# Substitutions in a nanobody directed at Stage II sporulation protein AA

The target was Stage II sporulation protein AA (anti-sigma F factor antagonist) from Geodermatophilaceae.

Target sequence: MDETTAPRAQGGTGQEHGTGGTTEVTTALEGDVATLTVTGELTEEARRPLVRTMTDLLLAEPGLRRVRLDTRAVSYVNSAGMAVLVQLQKLGQPRGVELVLVAPPAAVARPLQLSGLWLRFPVEE

Starting nanobody, numbered sequentially along the chain: QVQLVESGGGLVQAGGSLRLSCAASGFTISSAATWWYRQAPGKEREWVAAISAGGGSTWYADSVKGRFTISRDNAKNTVYLQMNSLKPEDTAVYYCNVLRIYGDGGFDNYWGQGTQVTVSA

This is the structural model for those sequences.
């Protein structure tokens, strides 16, 4: 919020679902690897918490080399959510930070496969 | 049109100093976080230093702490990297990177063209 207060023309107010929304993100850091655990849905409302978390990590953890995106608890993904995943990758890759999907469930893997985006993402168990 | 232009690189003997500049046009640099990265031949790009939007916080890679200082001059719309006590291992192309994040989570990510720093033994 503080560093990124400039608004954009994207409909202004965000989600109807109120604070907390349907997407929760938690982080854990170990060495030069961060794990972001995502719970709920990967949709447009996931953009702000995920992009903010990623950029806060990049600023605060400059030695970071890898972000493990744990999506095991994700129940739904739409086209906006897949765009968020691509955005996270584009934030990390030029800085030498690799985004890896950890054990993506069918709810995540299938939409990525059907959209032609699956091959963009390294996957680990 | 947004541009970032790095300057101030050059050849310097070990122990010397250089000041790099990252001059922004097309936006106000104080509204965005800025990083310095460097890339030596055959190596991956590595982070060097960062300054927050607003300028209240600075960070440094362990390899440059105590030798390098990042700062910002808002009147000149420029971020600086003062590099002291230079070592041959500091030889690299140095890039500035600026990230603007908007309230909806959208972002603009800008990179400069790079400036070469060569530190001779």
């Amino acid at each position: 919020m503080d560093e990124t207060t400039a608004p954009r023309a994207q409909g202004g107010t965000g989600q109807e679902h109120g604070t907390g929304g349907t997407t929760e993100v938690t982080t854990a850091l170990e060495g030069d690897v961060a794990t972001l655990t995502v719970t709920g849905e990967l949709t447009e409302e996931a953009r702000r918490p995920l992009v903010r978390t990623m950029t806060d990590l990049l600023l605060a953890e400059p030695g970071l080399r890898r972000v493990r995106l744990d999506t095991r608890a994700v129940s739904y993904v739409n086209s906006a959510g897949m765009a968020v995943l691509v955005q996270l990758q584009k934030l990390g890759q030029p800085r030498g930070v690799e985004l890896v999907l950890v054990a993506p469930p069918a709810a995540v893997a299938r939409p990525l496969q059907l959209s032609g985006l699956w091959l963009r993402f390294p996957v680990e168990e | 049109q947004v541009q970032l232009v790095e300057s101030g690189g050059g050849l310097v003997q070990a122990g010397g100093s250089l000041r790099l500049s990252c001059a922004a046009s097309g936006f106000t640099i104080s509204s965005a976080a800025t990083w310095w990265y460097r890339q030596a031949p055959g190596k991956e790009r590595e982070w060097v230093a960062a300054i927050s939007a607003g300028g209240g916080s600075t960070w440094y890679a362990d390899s440059v702490k105590g030798r390098f200082t990042i700062s910002r001059d808002n009147a000149k719309n420029t971020v600086y990297l003062q590099m002291n006590s230079l070592k041959p291992e500091d030889t690299a192309v140095y890039y500035c990177n600026v990230l603007r994040i908007y309230g909806d989570g959208g972002f603009d990510n800008y990179w400069g063209q790079g400036t070469q720093v060569t530190v001779s033994a």

All structures and binding outcomes described here are predictions, with no experimental affinity measurements behind them.

Step 1. The substitution G106N, in CDR3 of the nanobody, was predicted to boost binding greatly. The starting design could not be placed on the target with any certainty, whereas the variant took up a defined position, with N106 lying against target R47 and hydrogen bonding to target Q87. An amide side chain can both donate and accept hydrogen bonds, which suits these polar helical residues, and replacing glycine may also have steadied the loop. The variant became the parent sequence.

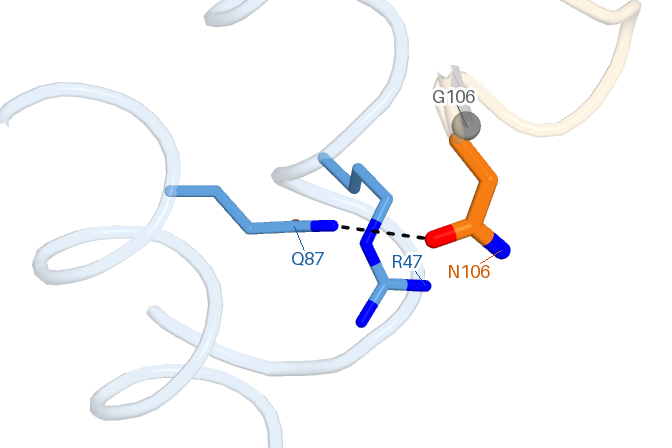
G106N beside target R47 and Q87, with the old residue in gray, the new one in orange and the target's residues in blue. Each close-up shows one of several predicted models, with close polar atoms joined by dashes; a bond that most other predictions lack is treated as absent in the text.

Step 2. A33H, in CDR1, was also predicted to boost binding. The alanine had reached only target L59, while the histidine rested against both L59 and T55. Its flat, partly polar ring probably covered more of this helical surface, where a leucine lies beside a threonine. Elsewhere, nanobody N106 gained a hydrogen bond to target R47. The substitution was carried forward into the parent sequence.

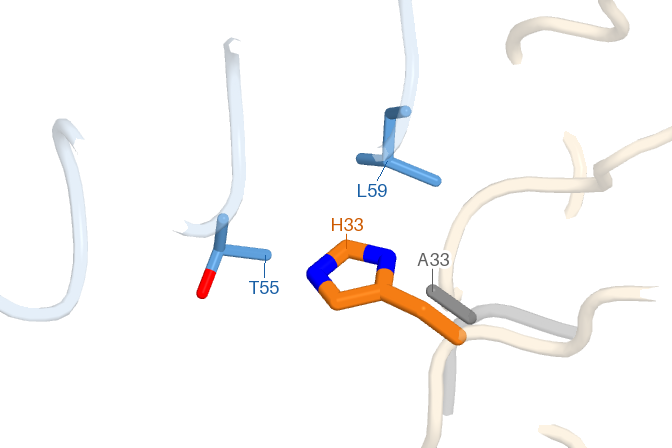
A33H with target T55 and L59.

Step 3. With G105S in CDR3, predicted binding diminished sharply. The glycine had only grazed target R47, R48 and V51. The serine made closer contact with R47, but the nanobody shifted on the target. Nanobody W47 lost its hydrogen bond to the backbone of target L58, I101 left target V51, and the backbone of G103 no longer bonded to target R48. The loop may need glycine here, either for lack of room or for a backbone conformation that other residues adopt poorly. The parent sequence was retained.

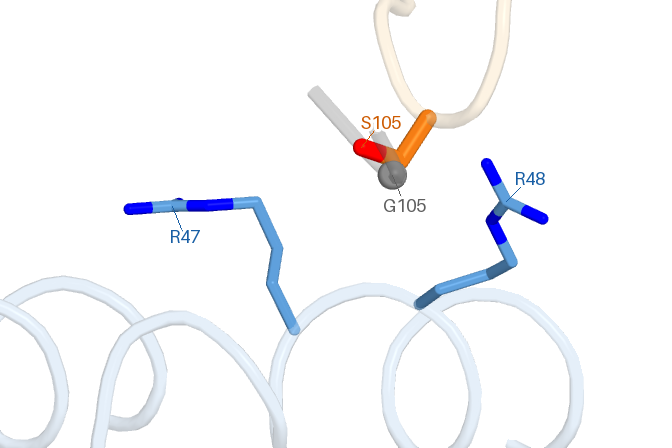
G105S with target R47 and R48.

Step 4. F107I, in CDR3, was predicted to diminish binding. The phenylalanine had spanned target V51, Q87 and L91, and the isoleucine kept Q87 and L91 but fell short of V51. Nanobody N106 also lost its contact and hydrogen bond with target R47, and W35 parted from target R95. A shorter, branched side chain seemed unable to bridge these helical residues as the ring had, although it was still hydrophobic. The substitution was not kept.

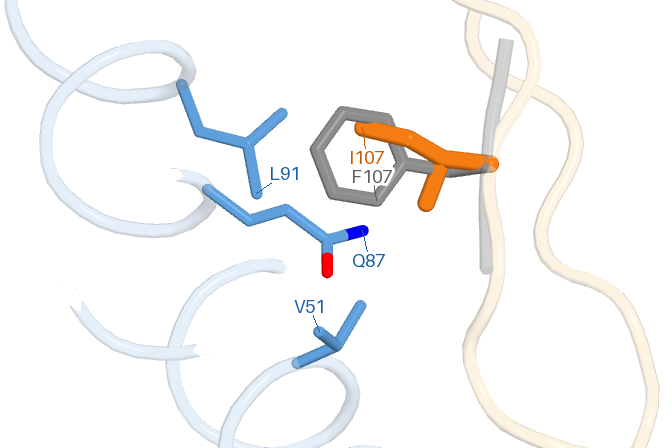
F107I with target V51, Q87 and L91.

Step 5. The CDR3 pair I101V and G105R was predicted to diminish binding severely. In the parent sequence, I101 had lain against target V51 and T55, and G105 had sat at the edge of R47, R48 and V51. The variant had no reliable placement, so its contacts could not be read. Valine shortened a hydrophobic side chain, while arginine put bulk and positive charge near the target's own arginines. Either could have contributed, though step 3 had already shown position 105 to be sensitive. Both substitutions were discarded.

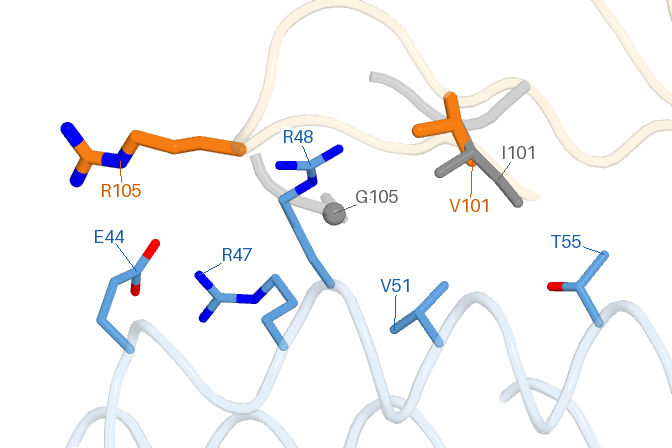
I101V and G105R, with the variant laid onto the earlier design's pose, near target E44, R47, R48, V51 and T55.

Step 6. A large drop in predicted binding followed W35Y in CDR1. The tryptophan had contacted target L58, L59 and R95 and donated a hydrogen bond to the L58 backbone. Tyrosine stayed against the leucines but lost both that bond and the contact with R95. Nanobody W47 also lost its bond to the L58 backbone, and I101 lost target V51. The site appeared to need the breadth of the indole ring and the position of its NH group, which a smaller aromatic could not reproduce. The parent sequence kept W35.

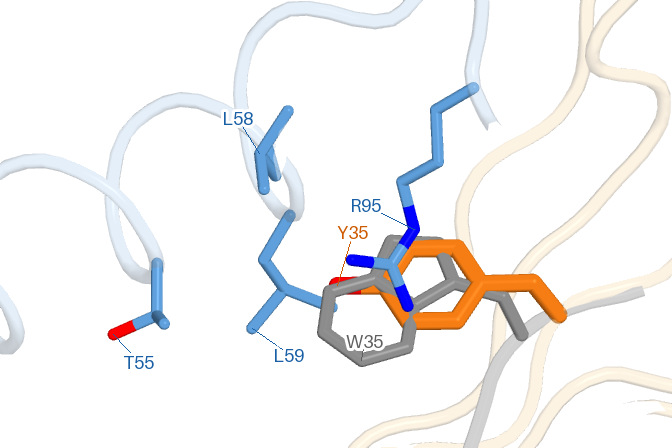
W35Y with target T55, L58, L59 and R95.

Step 7. F107Y was predicted to leave binding essentially unchanged. Tyrosine preserved the phenylalanine's contacts with target V51, Q87 and L91 and added a hydrogen bond to the Q87 backbone. That bond brought no evident advantage, perhaps because it only repaid the cost of taking a hydroxyl out of water. Together with step 4, this suggested that the aromatic ring was the useful feature. F107 stayed in the parent sequence.

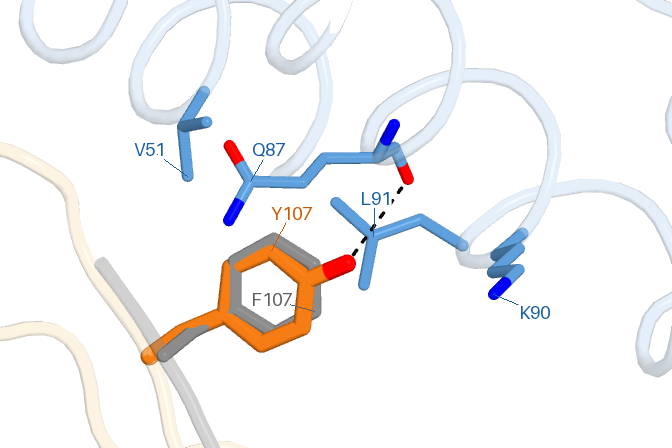
F107Y with target V51, Q87, K90 and L91.

Step 8. Combining L99A with F107I in CDR3 was predicted to diminish binding strongly. L99 had rested on target T55 and L91, whereas alanine merely brushed R95. I107 again missed target V51, this time contacting Q87, K90 and L91. New contacts formed from the nanobody's V98 backbone, I101 and N109 to target R95, L91 and P94, respectively. However, the hydrogen bonds from the G103 backbone to target R48 and from N106 to target R47 disappeared, and nanobody D104 moved away from the like-charged target E44. The decline exceeded that for F107I alone, suggesting that the leucine supplied useful hydrophobic bulk, although L99A was not tested by itself. Neither substitution was adopted.

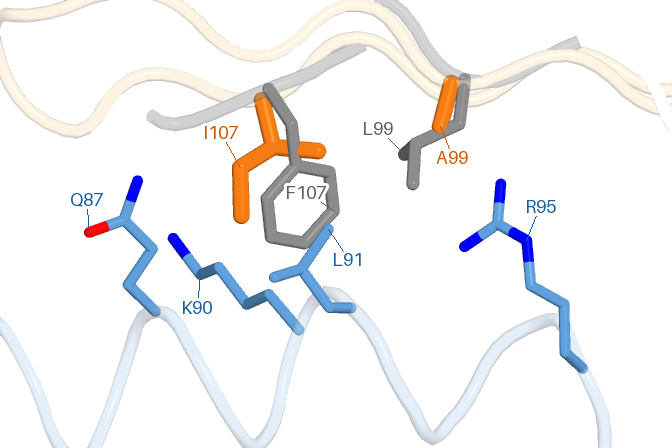
L99A and F107I, with the old binder laid onto the new pose, near target Q87, K90, L91 and R95.

Step 9. For I101F, the prediction was greatly diminished binding. Phenylalanine touched the same target residues as isoleucine, V51 and T55, so the contacts did not explain the result. One possibility is that the larger, rigid ring fitted this stretch of helix less well than an aliphatic side chain. The parent sequence was unchanged.

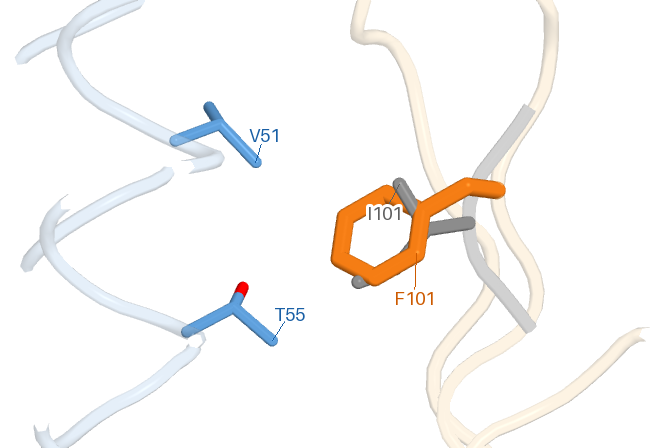
I101F with target V51 and T55.

Step 10. N106Y was predicted to diminish binding. Like asparagine, tyrosine lay against target R47 and hydrogen bonded to it, but the bond to target Q87 was gone. Nanobody W35 also lost contact with target R95. D104 drew away from target E44, yet easing that likely repulsion did not make up for the losses. The compact amide appeared better suited to engaging R47 and Q87 at once, and N106 was retained.

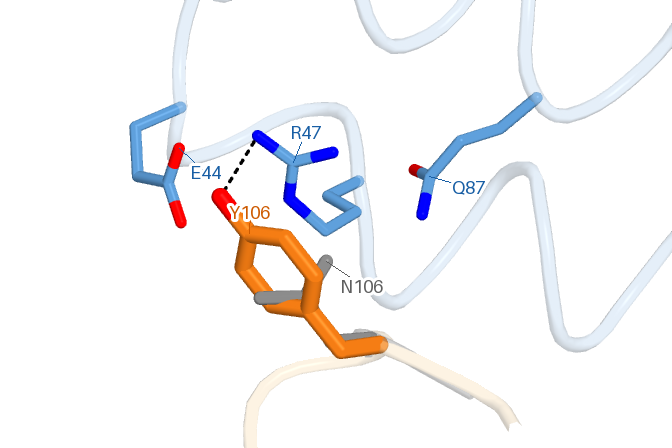
N106Y with target E44, R47 and Q87.

Step 11. Predicted binding fell steeply when N97L and G105R were introduced together in CDR3. Leucine exchanged the hydrogen bond from N97 to target R95 for nonpolar contact with P94 and R95. In place of the glycine's light contacts, R105 formed a salt bridge with target E44 but also lay against the like-charged R47. The nanobody moved, gaining a salt bridge from D104 to target R48 and a contact from N109 to target P94. At the same time, W35 lost target R95, W47 lost its bond to the target L58 backbone, and I101 lost target V51. The displacement resembled step 3 and so pointed toward position 105, but the two substitutions were not separated. The pair was dropped.

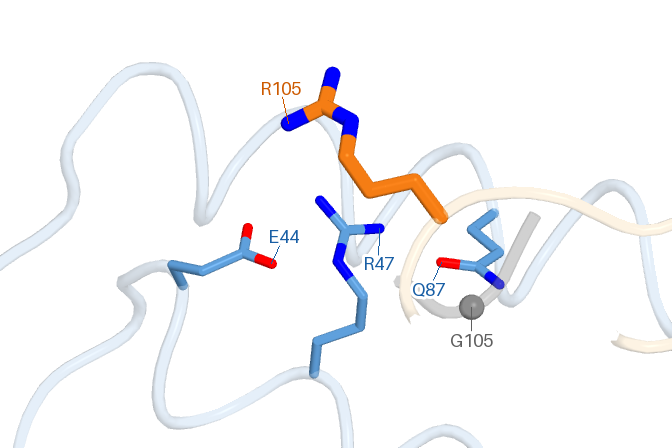
G105R, with the old binder laid onto the new pose, near target E44, R47 and Q87.

Step 12. N97T together with I101L was predicted to make little difference to binding. Threonine maintained the asparagine's hydrogen bond to target R95, while leucine kept the isoleucine's contact with target T55 but not with V51. Both conservative replacements seemed to be tolerated, although opposing effects could have cancelled. The parent sequence remained as before.

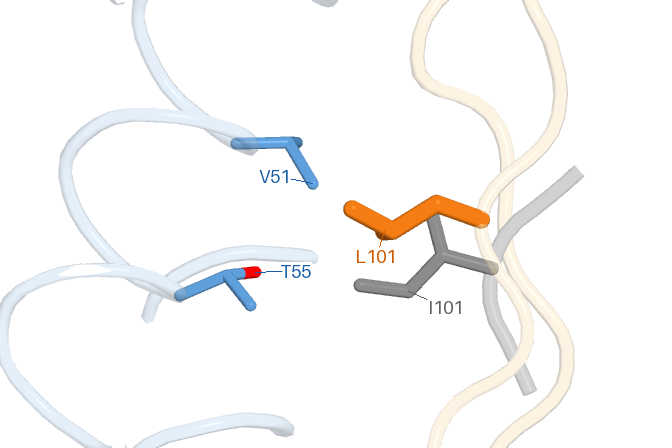
I101L with target V51 and T55.

Step 13. A50F, in CDR2, was predicted to diminish binding by a wide margin. Alanine had scarcely reached target L59, and phenylalanine made full contact with it. However, nanobody W35 and W47 both lost their hydrogen bonds to the target L58 backbone, and W35 lost target R95. The added ring probably crowded the tryptophans out of position, costing more than the new hydrophobic contact returned. A50 was kept.

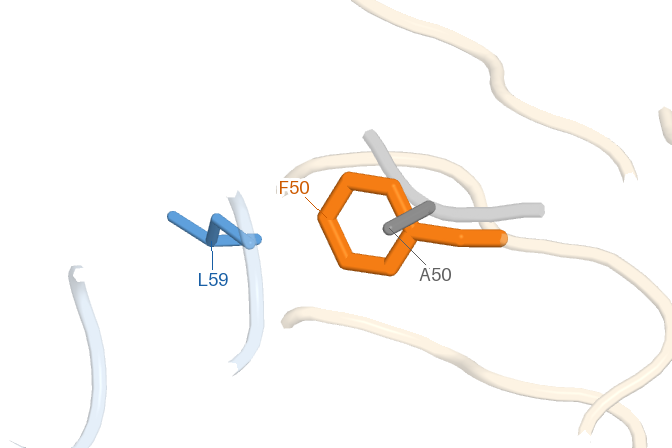
A50F with target L59.

Step 14. The CDR3 substitutions N97S and N109D were jointly predicted to boost binding. Both asparagines had hydrogen bonded to R95, in a loop of the target. S97 preserved its hydrogen bond with a smaller side chain, and D109 formed a salt bridge with the same arginine. Pairing a negative charge with R95 was a plausible source of the gain, though neither substitution was tested alone. Both entered the parent sequence.

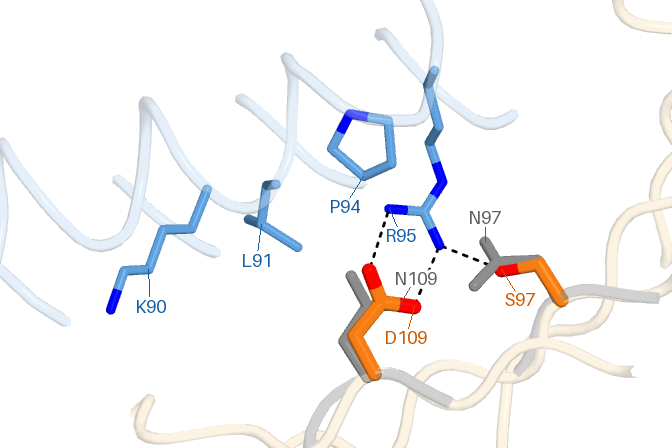
N97S and N109D with target K90, L91, P94 and R95.

Step 15. G105D was predicted to diminish binding drastically. Where glycine had made only glancing contacts, aspartate pressed against target R47 and approached the like-charged target E44. The nanobody shifted again. Its D104 left target E44 and settled against target R48 in a salt bridge, but I101 lost target V51 and N106 lost its hydrogen bond to target R47. Neutral, positive and negative replacements had now all accompanied large declines, which implicated space or backbone shape more than charge. Glycine was retained.

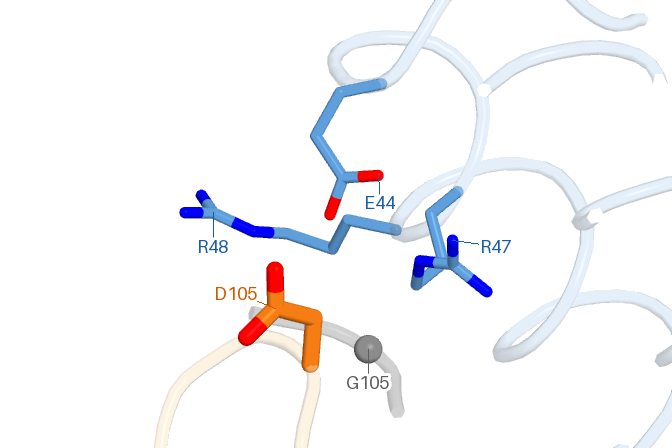
G105D with target E44, R47 and R48.

Step 16. S97V had no appreciable effect on predicted binding. Serine had hydrogen bonded to target R95, and valine made only marginal contact with it. That bond therefore appeared dispensable, at least with nanobody D109 available to pair with the arginine. The parent sequence kept S97.

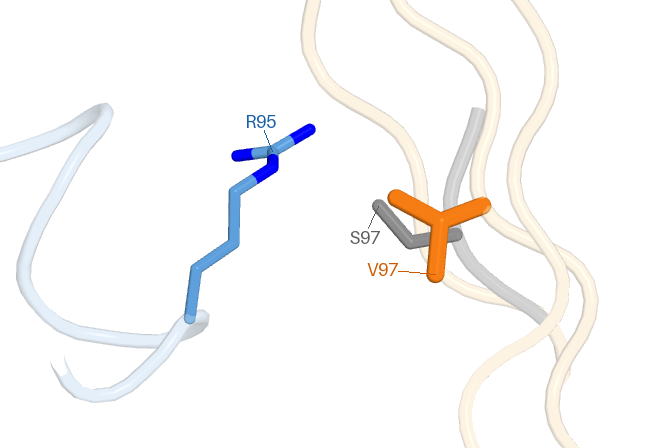
S97V with target R95.

The best design was the parent sequence established in step 14, carrying A33H, N97S, G106N and N109D. It had a confidently modelled interface and was predicted to bind far better than the starting nanobody.

Final sequence: QVQLVESGGGLVQAGGSLRLSCAASGFTISSAHTWWYRQAPGKEREWVAAISAGGGSTWYADSVKGRFTISRDNAKNTVYLQMNSLKPEDTAVYYCSVLRIYGDGNFDDYWGQGTQVTVSA

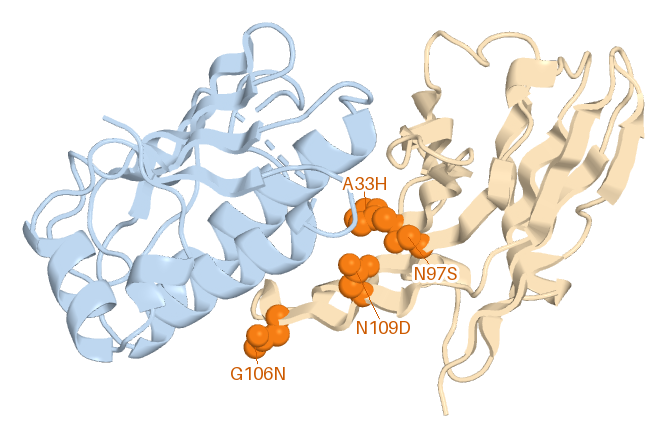
The final complex, with the target in pale blue, the nanobody in pale orange and the side chains that differ from the start as orange spheres.

Overall, the predictions favored a binder that covered the target's helical surface at V51, T55, L58, L59 and L91 with well-fitted, mostly hydrophobic side chains. On the nanobody, this meant histidine at 33, tryptophan at 35, leucine at 99, isoleucine or possibly leucine at 101, and phenylalanine or tyrosine at 107. Nanobody W35 and W47 both hydrogen bonded to the target L58 backbone, and large declines often coincided with losing one or both of these bonds. On the polar side, the predictions favored asparagine at 106 for target R47 and Q87, and aspartate at 109, introduced alongside S97, for target R95. Position 97 accepted several small side chains. Further support came from residues that were never varied: nanobody Y37, R45 and W111 around target P94 and R95, W59 against target L59 and A60, and a salt bridge from nanobody E44 to target R65.

The predictions disfavored every tested replacement of nanobody G105, phenylalanine at 50 or 101, tyrosine at 35 or 106, and the loss of the aromatic ring at 107. A new contact or salt bridge did not help when it came with disruption of the existing fit around target R47, V51 and L58.